Q: The target is the KH domain of ribonuclease Y from Helicobacter acinonychis: FTNRIALPCSEYIGRVIGKDGKNIEAFKKISGVDIEFSEGDKELCLSSFNIFRREVASETLKILIEDGRIQPNRIEEVYHRV

The starting design is an 89-residue minibinder: SPSKQLAFWKAVLEGDKAAIDAIIDALPESFDKKRYRYGLIAFRAEAREIKKAGRPPTPEDIKKMLSYFPDNPEQKRILLEIAAEIANQ

The predicted pose of the binder on its target:
């Protein structure tokens, strides 16, 4: 029930989470998946029983990482494009 | 306090998953433990990057990194106290 996504570097953990968790909370609300982080700070896991939600969320997050702009408004924009 | 902030830094940086779990388990039930767990994960990741760069943390670094936690000064104070207590065990 999980998709694994490699992070380019551990700096992306803070970017994905955001101050006061604002980015990760927005991502979870918009995509409907849960997020867990690896102990080595190199991967994250998207989990859901719904394979469609996991695949859309995975693609959304990959685009956000490539953009380097991870913010609630941007998350919504990218999610709706996918 | 700067000395407590540095102690928190050391406890989180030098701890493994068990240290984060212990801190979260010790938090009062009124805390949003999932948000605090995210904050600890982000703090540790940035602390690891600063250590890897070969420089000591500044007070500004630690203050900025504490922004990963909810904006609640009383809860942040309790977090630092709990982490310090666990580090001394």
């Amino acid at each position: 029930f999980t998709n694994r996504i490699a992070l380019p570097c551990s700096e992306y953990i803070g970017r994905v989470i955001g101050k006061d968790g604002k980015n990760i909370e927005a991502f979870k609300k918009i995509s409907g998946v849960d997020i867990e982080f690896s102990e080595g700070d190199k991967e994250l896991c998207l989990s859901s029983f719904n394979i469609f939600r996991r695949e859309v969320a995975s693609e959304t997050l990959k685009i956000l990482i490539e953009d380097g702009r991870i913010q609630p408004n941007r998350i919504e924009e990218v999610y709706h494009r996918v | 306090s700067p000395s407590k902030q540095l102690a928190f830094w050391k406890a989180v940086l030098e701890g493994d998953k068990a240290a984060i779990d212990a801190i979260i388990d010790a938090l009062p039930e009124s805390f949003d433990k999932k948000r605090y767990r995210y904050g600890l994960i982000a703090f540790r990741a940035e602390a690891r990057e600063i250590k890897k760069a070969g420089r000591p943390p500044t007070p500004e670094d630690i203050k900025k990194m504490l922004s990963y936690f909810p904006d609640n000064p009383e809860q942040k104070r309790i977090l630092l106290e709990i982490a310090a207590e666990i580090a001394n065990q």

How does it sit?

A: Mainly on its third helix. There, Tyr38, Ile41, Ala42 and Ala45 cover a hydrophobic patch formed by the target's Ile13, Ile17, Ile24 and Phe37, with charged residues around the rim. Ser67 and Tyr68, in helix 4, meet the target between Gly14 and Asp20. All structures and outcomes here come from computation, not laboratory measurement.

Q: What do Arg44His and Pro70Val do in the first trial?

A: The modelled interface deteriorates sharply, leaving no reliable pose. Arg44, in helix 3, forms salt bridges with the target's Glu39 and Asp41, which a shorter, mostly neutral histidine would struggle to keep. Pro70 only grazes the target's Asp20 but may shape its own loop. The starting design remains the template, the best so far and the basis for further mutations.

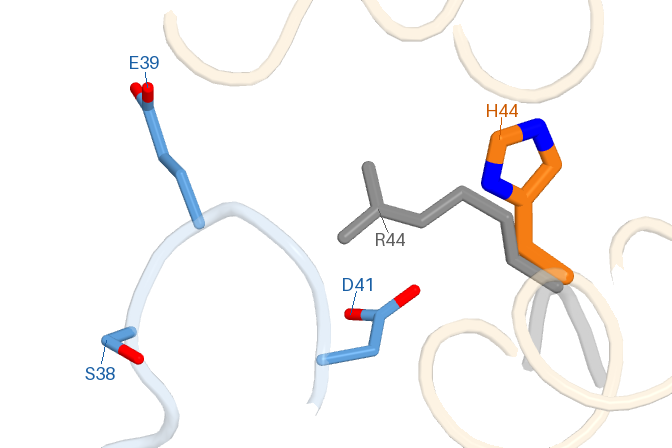
Arg44His near the target's Glu39 and Asp41, with the old side chain gray, the new one orange and target residues blue. Each close-up shows one of several predicted models, with close polar atoms joined by dashes; the discussion ignores those that don't recur across predictions.

Q: What about Ile20Met, Glu49Asp and Met65Gly?

A: The modelled interface improves greatly, making this the template. Asp49, in helix 3, keeps the hydrogen bond to the target's Ser10 with a shorter side chain. Positions 20 and 65, in helices 2 and 4, make no lasting contact. The binder's Arg35 and Asp71 gain hydrogen bonds to the target's Asp20, while Arg44 and Arg48 lose some of their acidic partners. No single mutation can be credited.

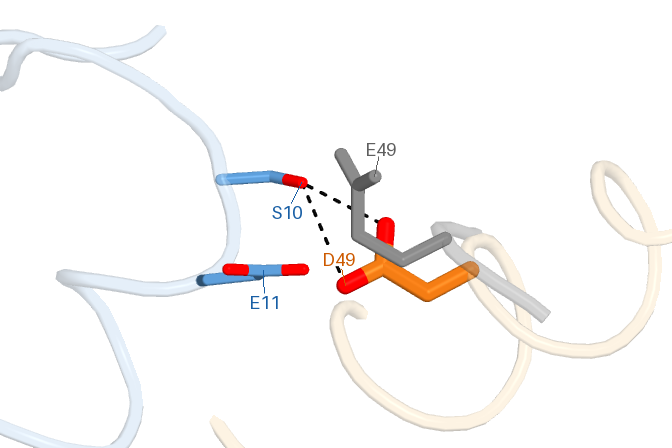
Glu49Asp beside the target's Ser10 and Glu11.

Q: And Lys34Met, Ala45Val and Pro70Glu?

A: They are predicted to be very harmful, and no dependable pose emerges. In helix 3, methionine cannot form Lys34's salt bridge to the target's Asp34, and branched valine may crowd the target's Ile13, where Ala45 rests. Glu70 also brings negative charge near the target's Asp20.

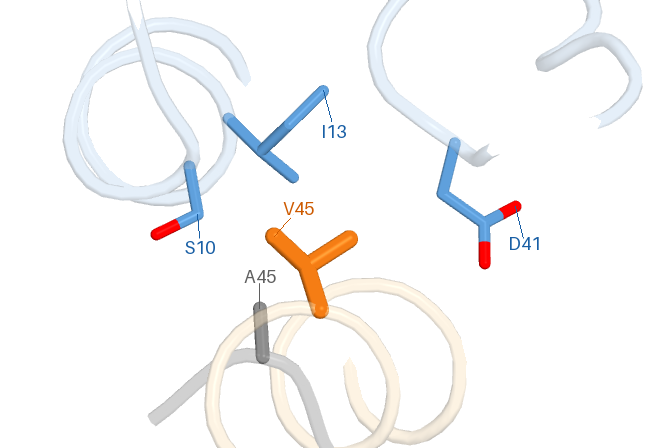
Ala45Val with the target's Ser10, Ile13 and Asp41.

Q: How do Arg35Asn, Ala42Tyr and Phe69Arg fare?

A: They are predicted to impair binding severely, with no credible placement. In helix 3, Arg35 gives up its salt bridge to the target's Asp20, and tyrosine may not fit where Ala42 lies against the target's Ile17. Phe69, in the loop after helix 4, hardly meets the target.

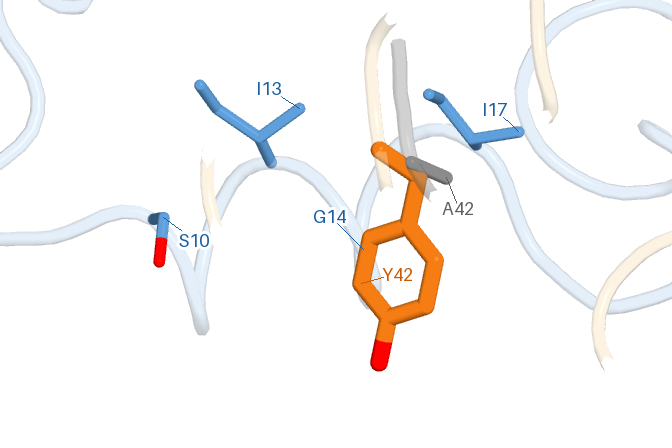
Ala42Tyr among the target's Ser10, Ile13, Gly14 and Ile17.

Q: What happens with Ile41Asn and Phe69Lys?

A: The modelled interface deteriorates badly, and the pose becomes uncertain. Ile41 lies against the target's Ile17 and Phe37, a greasy surface ill suited to asparagine. Phe69 may support the binder's own fold, though its contacts cannot show that.

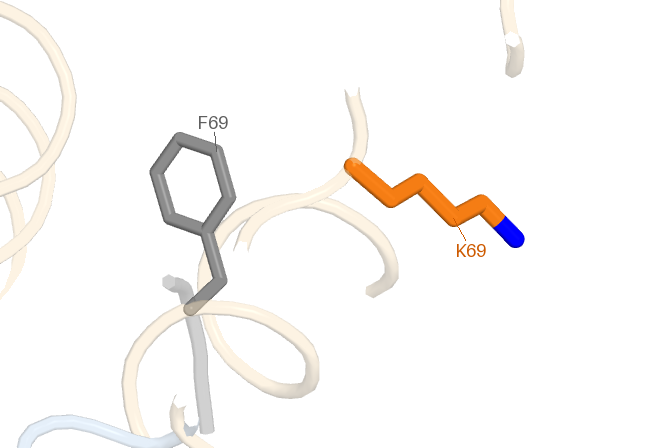
Phe69Lys laid onto the template's pose, with no target residue close enough to draw.

Q: What comes of Arg35Ile and Ala83Ile?

A: The pair is predicted to be very harmful, leaving the placement unresolved. Isoleucine cannot reproduce Arg35's salt bridge and hydrogen bond to the target's Asp20. Ala83, in helix 5, has no regular target contact, but added bulk there could disturb the fold.

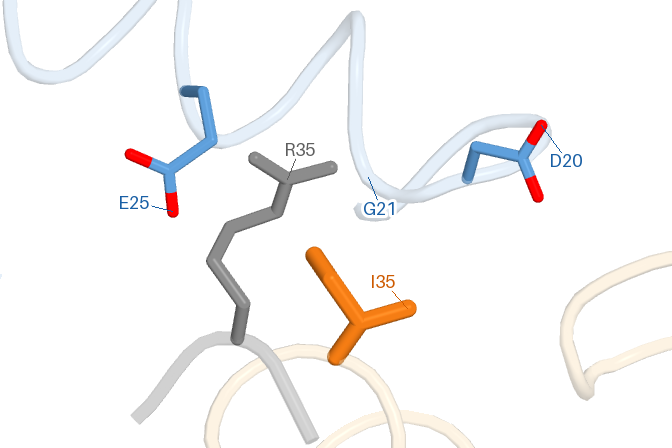
Arg35Ile near the target's Asp20, Gly21 and Glu25.

Q: And Gln5Glu with Ala19Gln?

A: These are predicted to improve binding and join the template. Neither position, in helices 1 and 2, keeps contact with the target before or after. The binder's Lys34 gains a hydrogen bond to the backbone of the target's Ile35, but the contacts do not explain how.

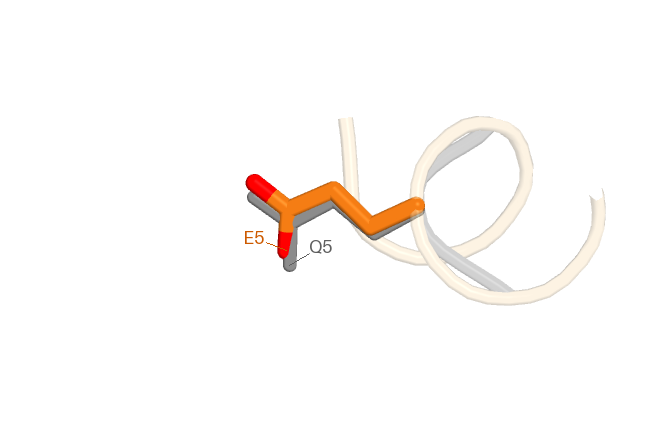
Gln5Glu, with no target residue close enough to draw.

Q: What about Arg35Tyr, Ala45Ser and Phe69Met?

A: The modelled interface deteriorates greatly, with no trustworthy pose. Tyrosine replaces Arg35's flexible, charged reach toward the target's Asp20 with a rigid ring, and serine puts a hydroxyl by the target's hydrophobic Ile13. The binder's loop also loses its aromatic ring.

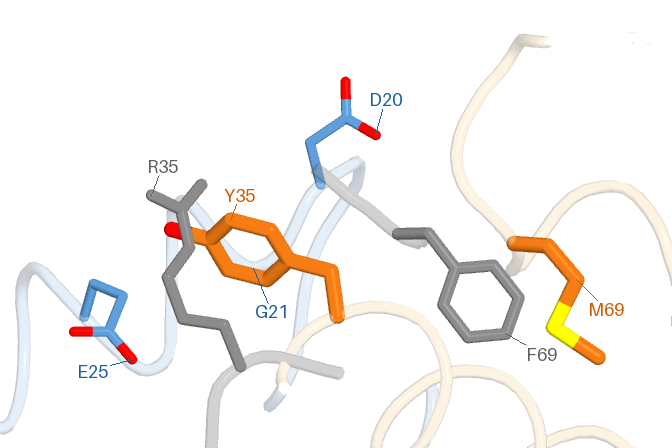
Arg35Tyr and Phe69Met with the target's Asp20, Gly21 and Glu25.

Q: How do Glu29Asp and Arg35Gln turn out?

A: They are predicted to be helpful and enter the template. Gln35 trades arginine's contacts with the target's Asp20 and Glu25 for a hydrogen bond to the backbone of the target's Gly21, so that salt bridge appears dispensable. The binder's Tyr38 and Tyr68 gain packing on the target's Ile35 and Ile17 respectively, although Lys34 and Asp71 lose their recently gained hydrogen bonds. Position 29, in a loop, stays off the interface, but may share the credit.

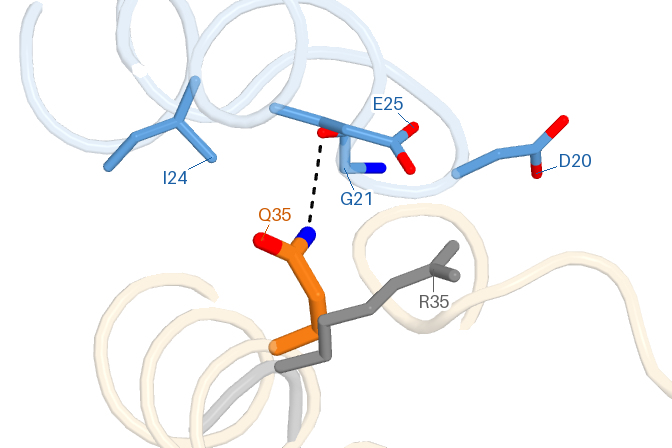
Arg35Gln beside the target's Asp20, Gly21, Ile24 and Glu25.

Q: What do Phe69His and Asp71Glu do?

A: They are predicted to impair binding heavily, and no firm pose remains. The loop residue Asp71 touches the target's Asp20 despite their like charges, and longer glutamate might worsen the repulsion. Histidine also makes the binder's position 69 more polar.

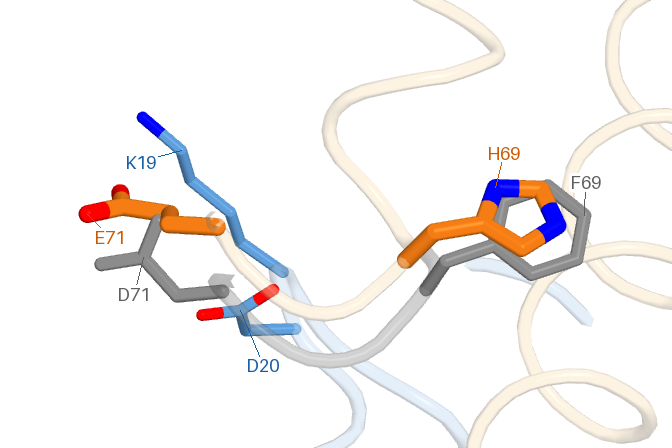
Asp71Glu and Phe69His near the target's Lys19 and Asp20.

Q: And Ala45Gln, Ser67Glu and Tyr68Ser?

A: The modelled interface deteriorates drastically, without a convincing placement. Serine cannot replace Tyr68's ring across the target's Gly14, Ile17 and Gly18. Glu67 adds an acid where Ser67's backbone bonds to the target's Asp20, and Gln45 may crowd the target's Ile13.

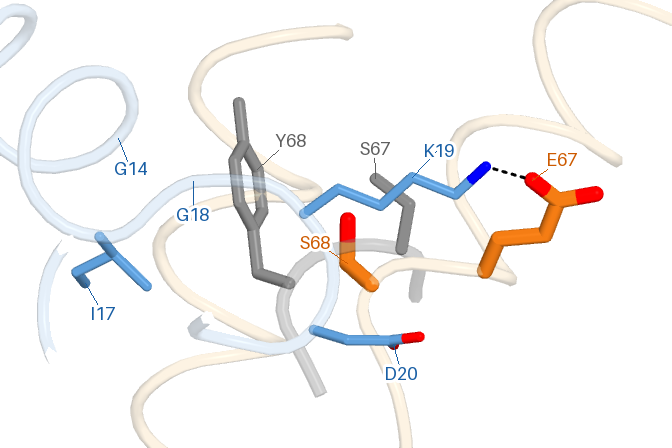
Tyr68Ser and Ser67Glu with the target's Gly14, Ile17, Gly18, Lys19 and Asp20.

Q: What about Tyr38Ile, Ala42Glu and Phe69Gln?

A: These are predicted to be very harmful, with the pose left in doubt. Tyr38 nestles among the target's Ile17, Ile24, Lys28, Ile35 and Phe37, hydrogen bonding to Lys28 and the Ile35 backbone. Isoleucine lacks both its reach and its hydroxyl. Glu42 brings charge to the hydrophobic patch, and the binder's Phe69 is lost too.

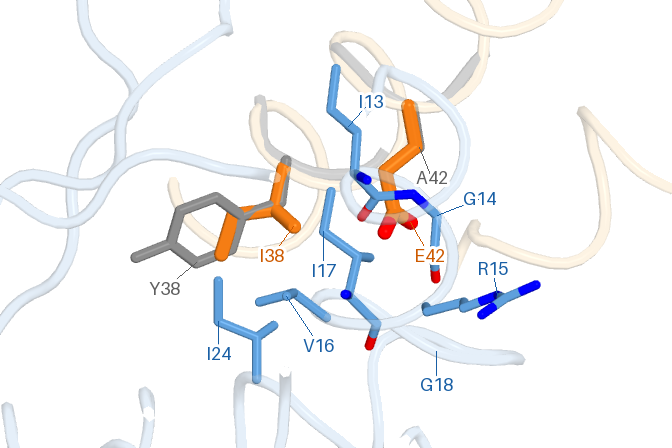
Tyr38Ile and Ala42Glu laid onto the template's pose, near the target's Ile13, Gly14, Ile17 and Ile24.

Q: How do Gln35Val, Asp49Thr and Ser67Arg fare?

A: The modelled interface deteriorates greatly, and the binder shifts. Val35 leans on the target's Asp20 instead of bonding to Gly21. Arg67's backbone bonds to the target's Lys19 rather than Asp20, while Thr49 keeps the link to the target's Ser10. The binder's Lys34 swaps the target's Asp34 and Glu36 for Glu25, which apparently does not compensate.

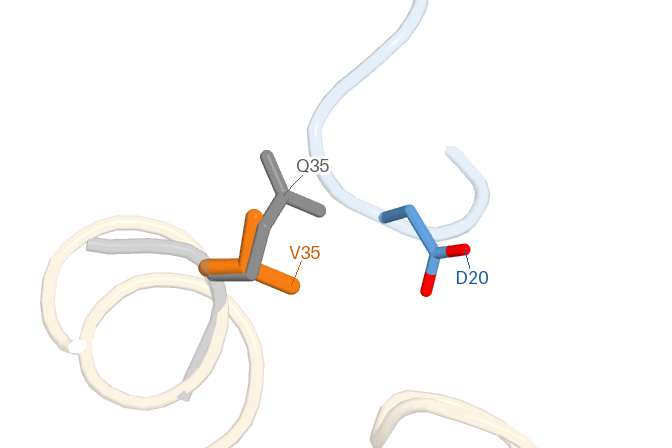
Gln35Val by the target's Asp20, with the old binder laid onto the new pose.

Q: And Tyr38Phe, Ala42Lys and Tyr68Met?

A: They are predicted to impair binding severely, yielding no reliable pose. Phe38 keeps the ring but lacks the hydrogen-bonding hydroxyl. Lys42 adds bulk and charge near the target's Ile13 and Ile17, and Met68 offers no flat face to the target's glycines. The hydroxyl's own worth cannot be separated out.

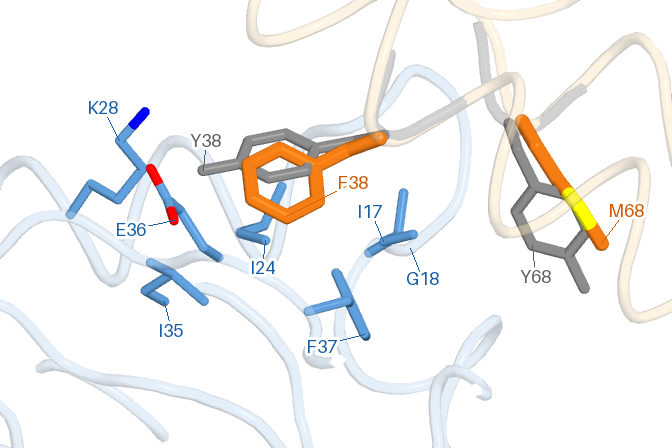
Tyr38Phe and Tyr68Met laid onto the template's pose, by the target's Ile17, Gly18, Ile24, Lys28, Ile35 and Phe37.

Q: What follows from Lys34Pro, Ser67Pro and Phe69Lys?

A: The modelled interface deteriorates steeply, and the placement is unclear. Lys34's salt bridges to the target's Asp34 and Glu36 cannot survive. Proline may distort both helices, including the backbone that bonds to the target's Asp20, and Lys69 makes a hydrophobic loop position charged.

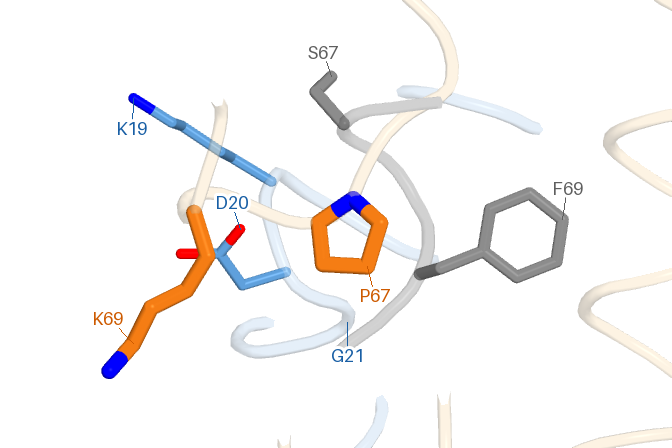
Ser67Pro and Phe69Lys laid onto the template's pose, near the target's Lys19, Asp20 and Gly21.

Q: What about Gln35Val with Tyr68Asp?

A: The combination is predicted to be very harmful, with no settled pose. Valine's side chain cannot hydrogen bond to the target's Gly21, and aspartate puts charge where Tyr68 covers the target's Ile17 and neighboring glycines.

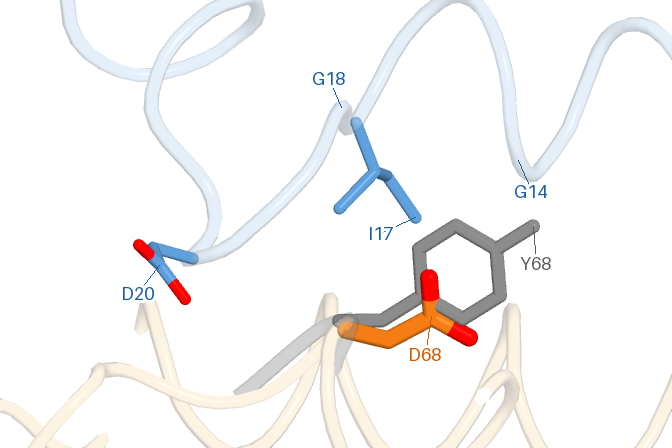
Tyr68Asp laid onto the template's pose, with the target's Gly14, Ile17, Gly18 and Asp20.

Q: And Tyr38Asn with Phe69Trp?

A: They are predicted to impair binding greatly. Asn38 still bonds to the target's Ile35 backbone and touches Phe37, but loses Ile17, Ile24 and Lys28, suggesting that this hydrogen bond cannot stand in for the ring's packing. Trp69, like phenylalanine, only brushes the target. The binder's Gln35 also switches from the target's Gly21 to Glu25.

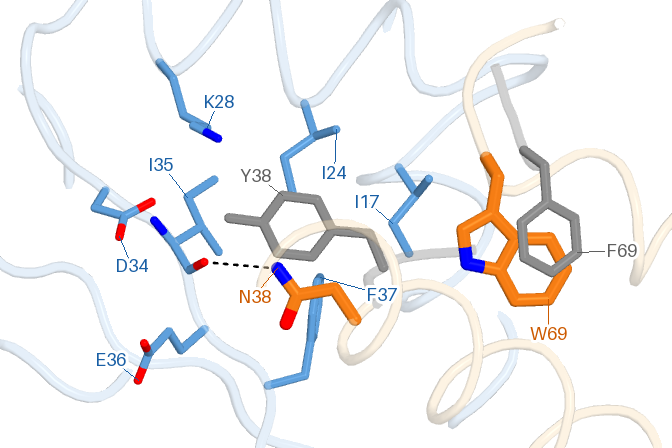
Tyr38Asn and Phe69Trp with the target's Ile17, Ile24, Lys28, Ile35 and Phe37.

Q: How do Pro70Lys and Asp71Tyr turn out?

A: The modelled interface deteriorates sharply, leaving no dependable pose. Removing the binder's acid beside the target's Asp20 looks attractive, but tyrosine's bulk or the loss of proline's rigidity may upset the loop.

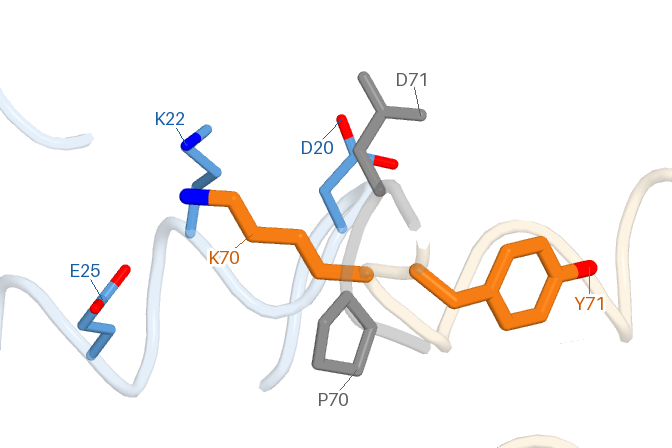
Pro70Lys and Asp71Tyr laid onto the template's pose, near the target's Asp20, Lys22 and Glu25.

Q: What about Lys34Met, Ile41Asp and Ala42Gly?

A: They are predicted to be very harmful, and no credible placement results. Met34 forfeits the salt bridges. The binder's Ile41 rests on the target's Phe37 and Asp41, so aspartate there sets acid against acid, while glycine may loosen helix 3.

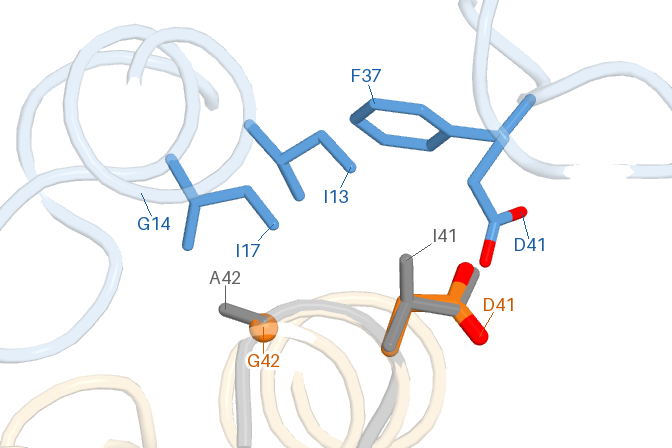
Ile41Asp and Ala42Gly laid onto the template's pose, by the target's Ile13, Gly14, Ile17, Phe37 and Asp41.

Q: Which design is best overall?

A: The template from the ninth trial, carrying Gln5Glu, Ala19Gln, Ile20Met, Glu29Asp, Arg35Gln, Glu49Asp and Met65Gly. Its interface is confidently modelled, and it is predicted to bind far better than the starting design.

Its sequence is: SPSKELAFWKAVLEGDKAQMDAIIDALPDSFDKKQYRYGLIAFRAEARDIKKAGRPPTPEDIKKGLSYFPDNPEQKRILLEIAAEIANQ

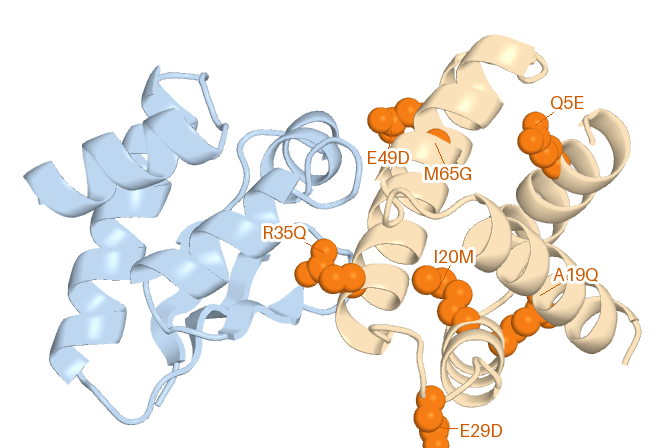
The final complex, with the target pale blue, the binder pale orange and side chains that differ from the start as orange spheres.

Q: What does this target want from a binder?

A: The predictions favor tyrosine at binder position 38, filling the site around the target's Ile17, Ile24 and Phe37 while bonding to its Lys28 and Ile35 backbone. Around it they favor hydrophobic Ile41, small alanines at 42 and 45, and Tyr68 over the target's Gly14 and Gly18. At the rim, they favor Lys34 facing the target's acids, Gln35 reaching its Gly21, Asp49 reaching its Ser10, and Ser67's backbone paired with its Asp20.

They disfavor charge or added bulk over the hydrophobic patch, replacing either tyrosine, proline in the contact helices, and changes to the binder's loop at 69 to 71, despite its light contact. Because every trial combines mutations, each of these preferences is an inference.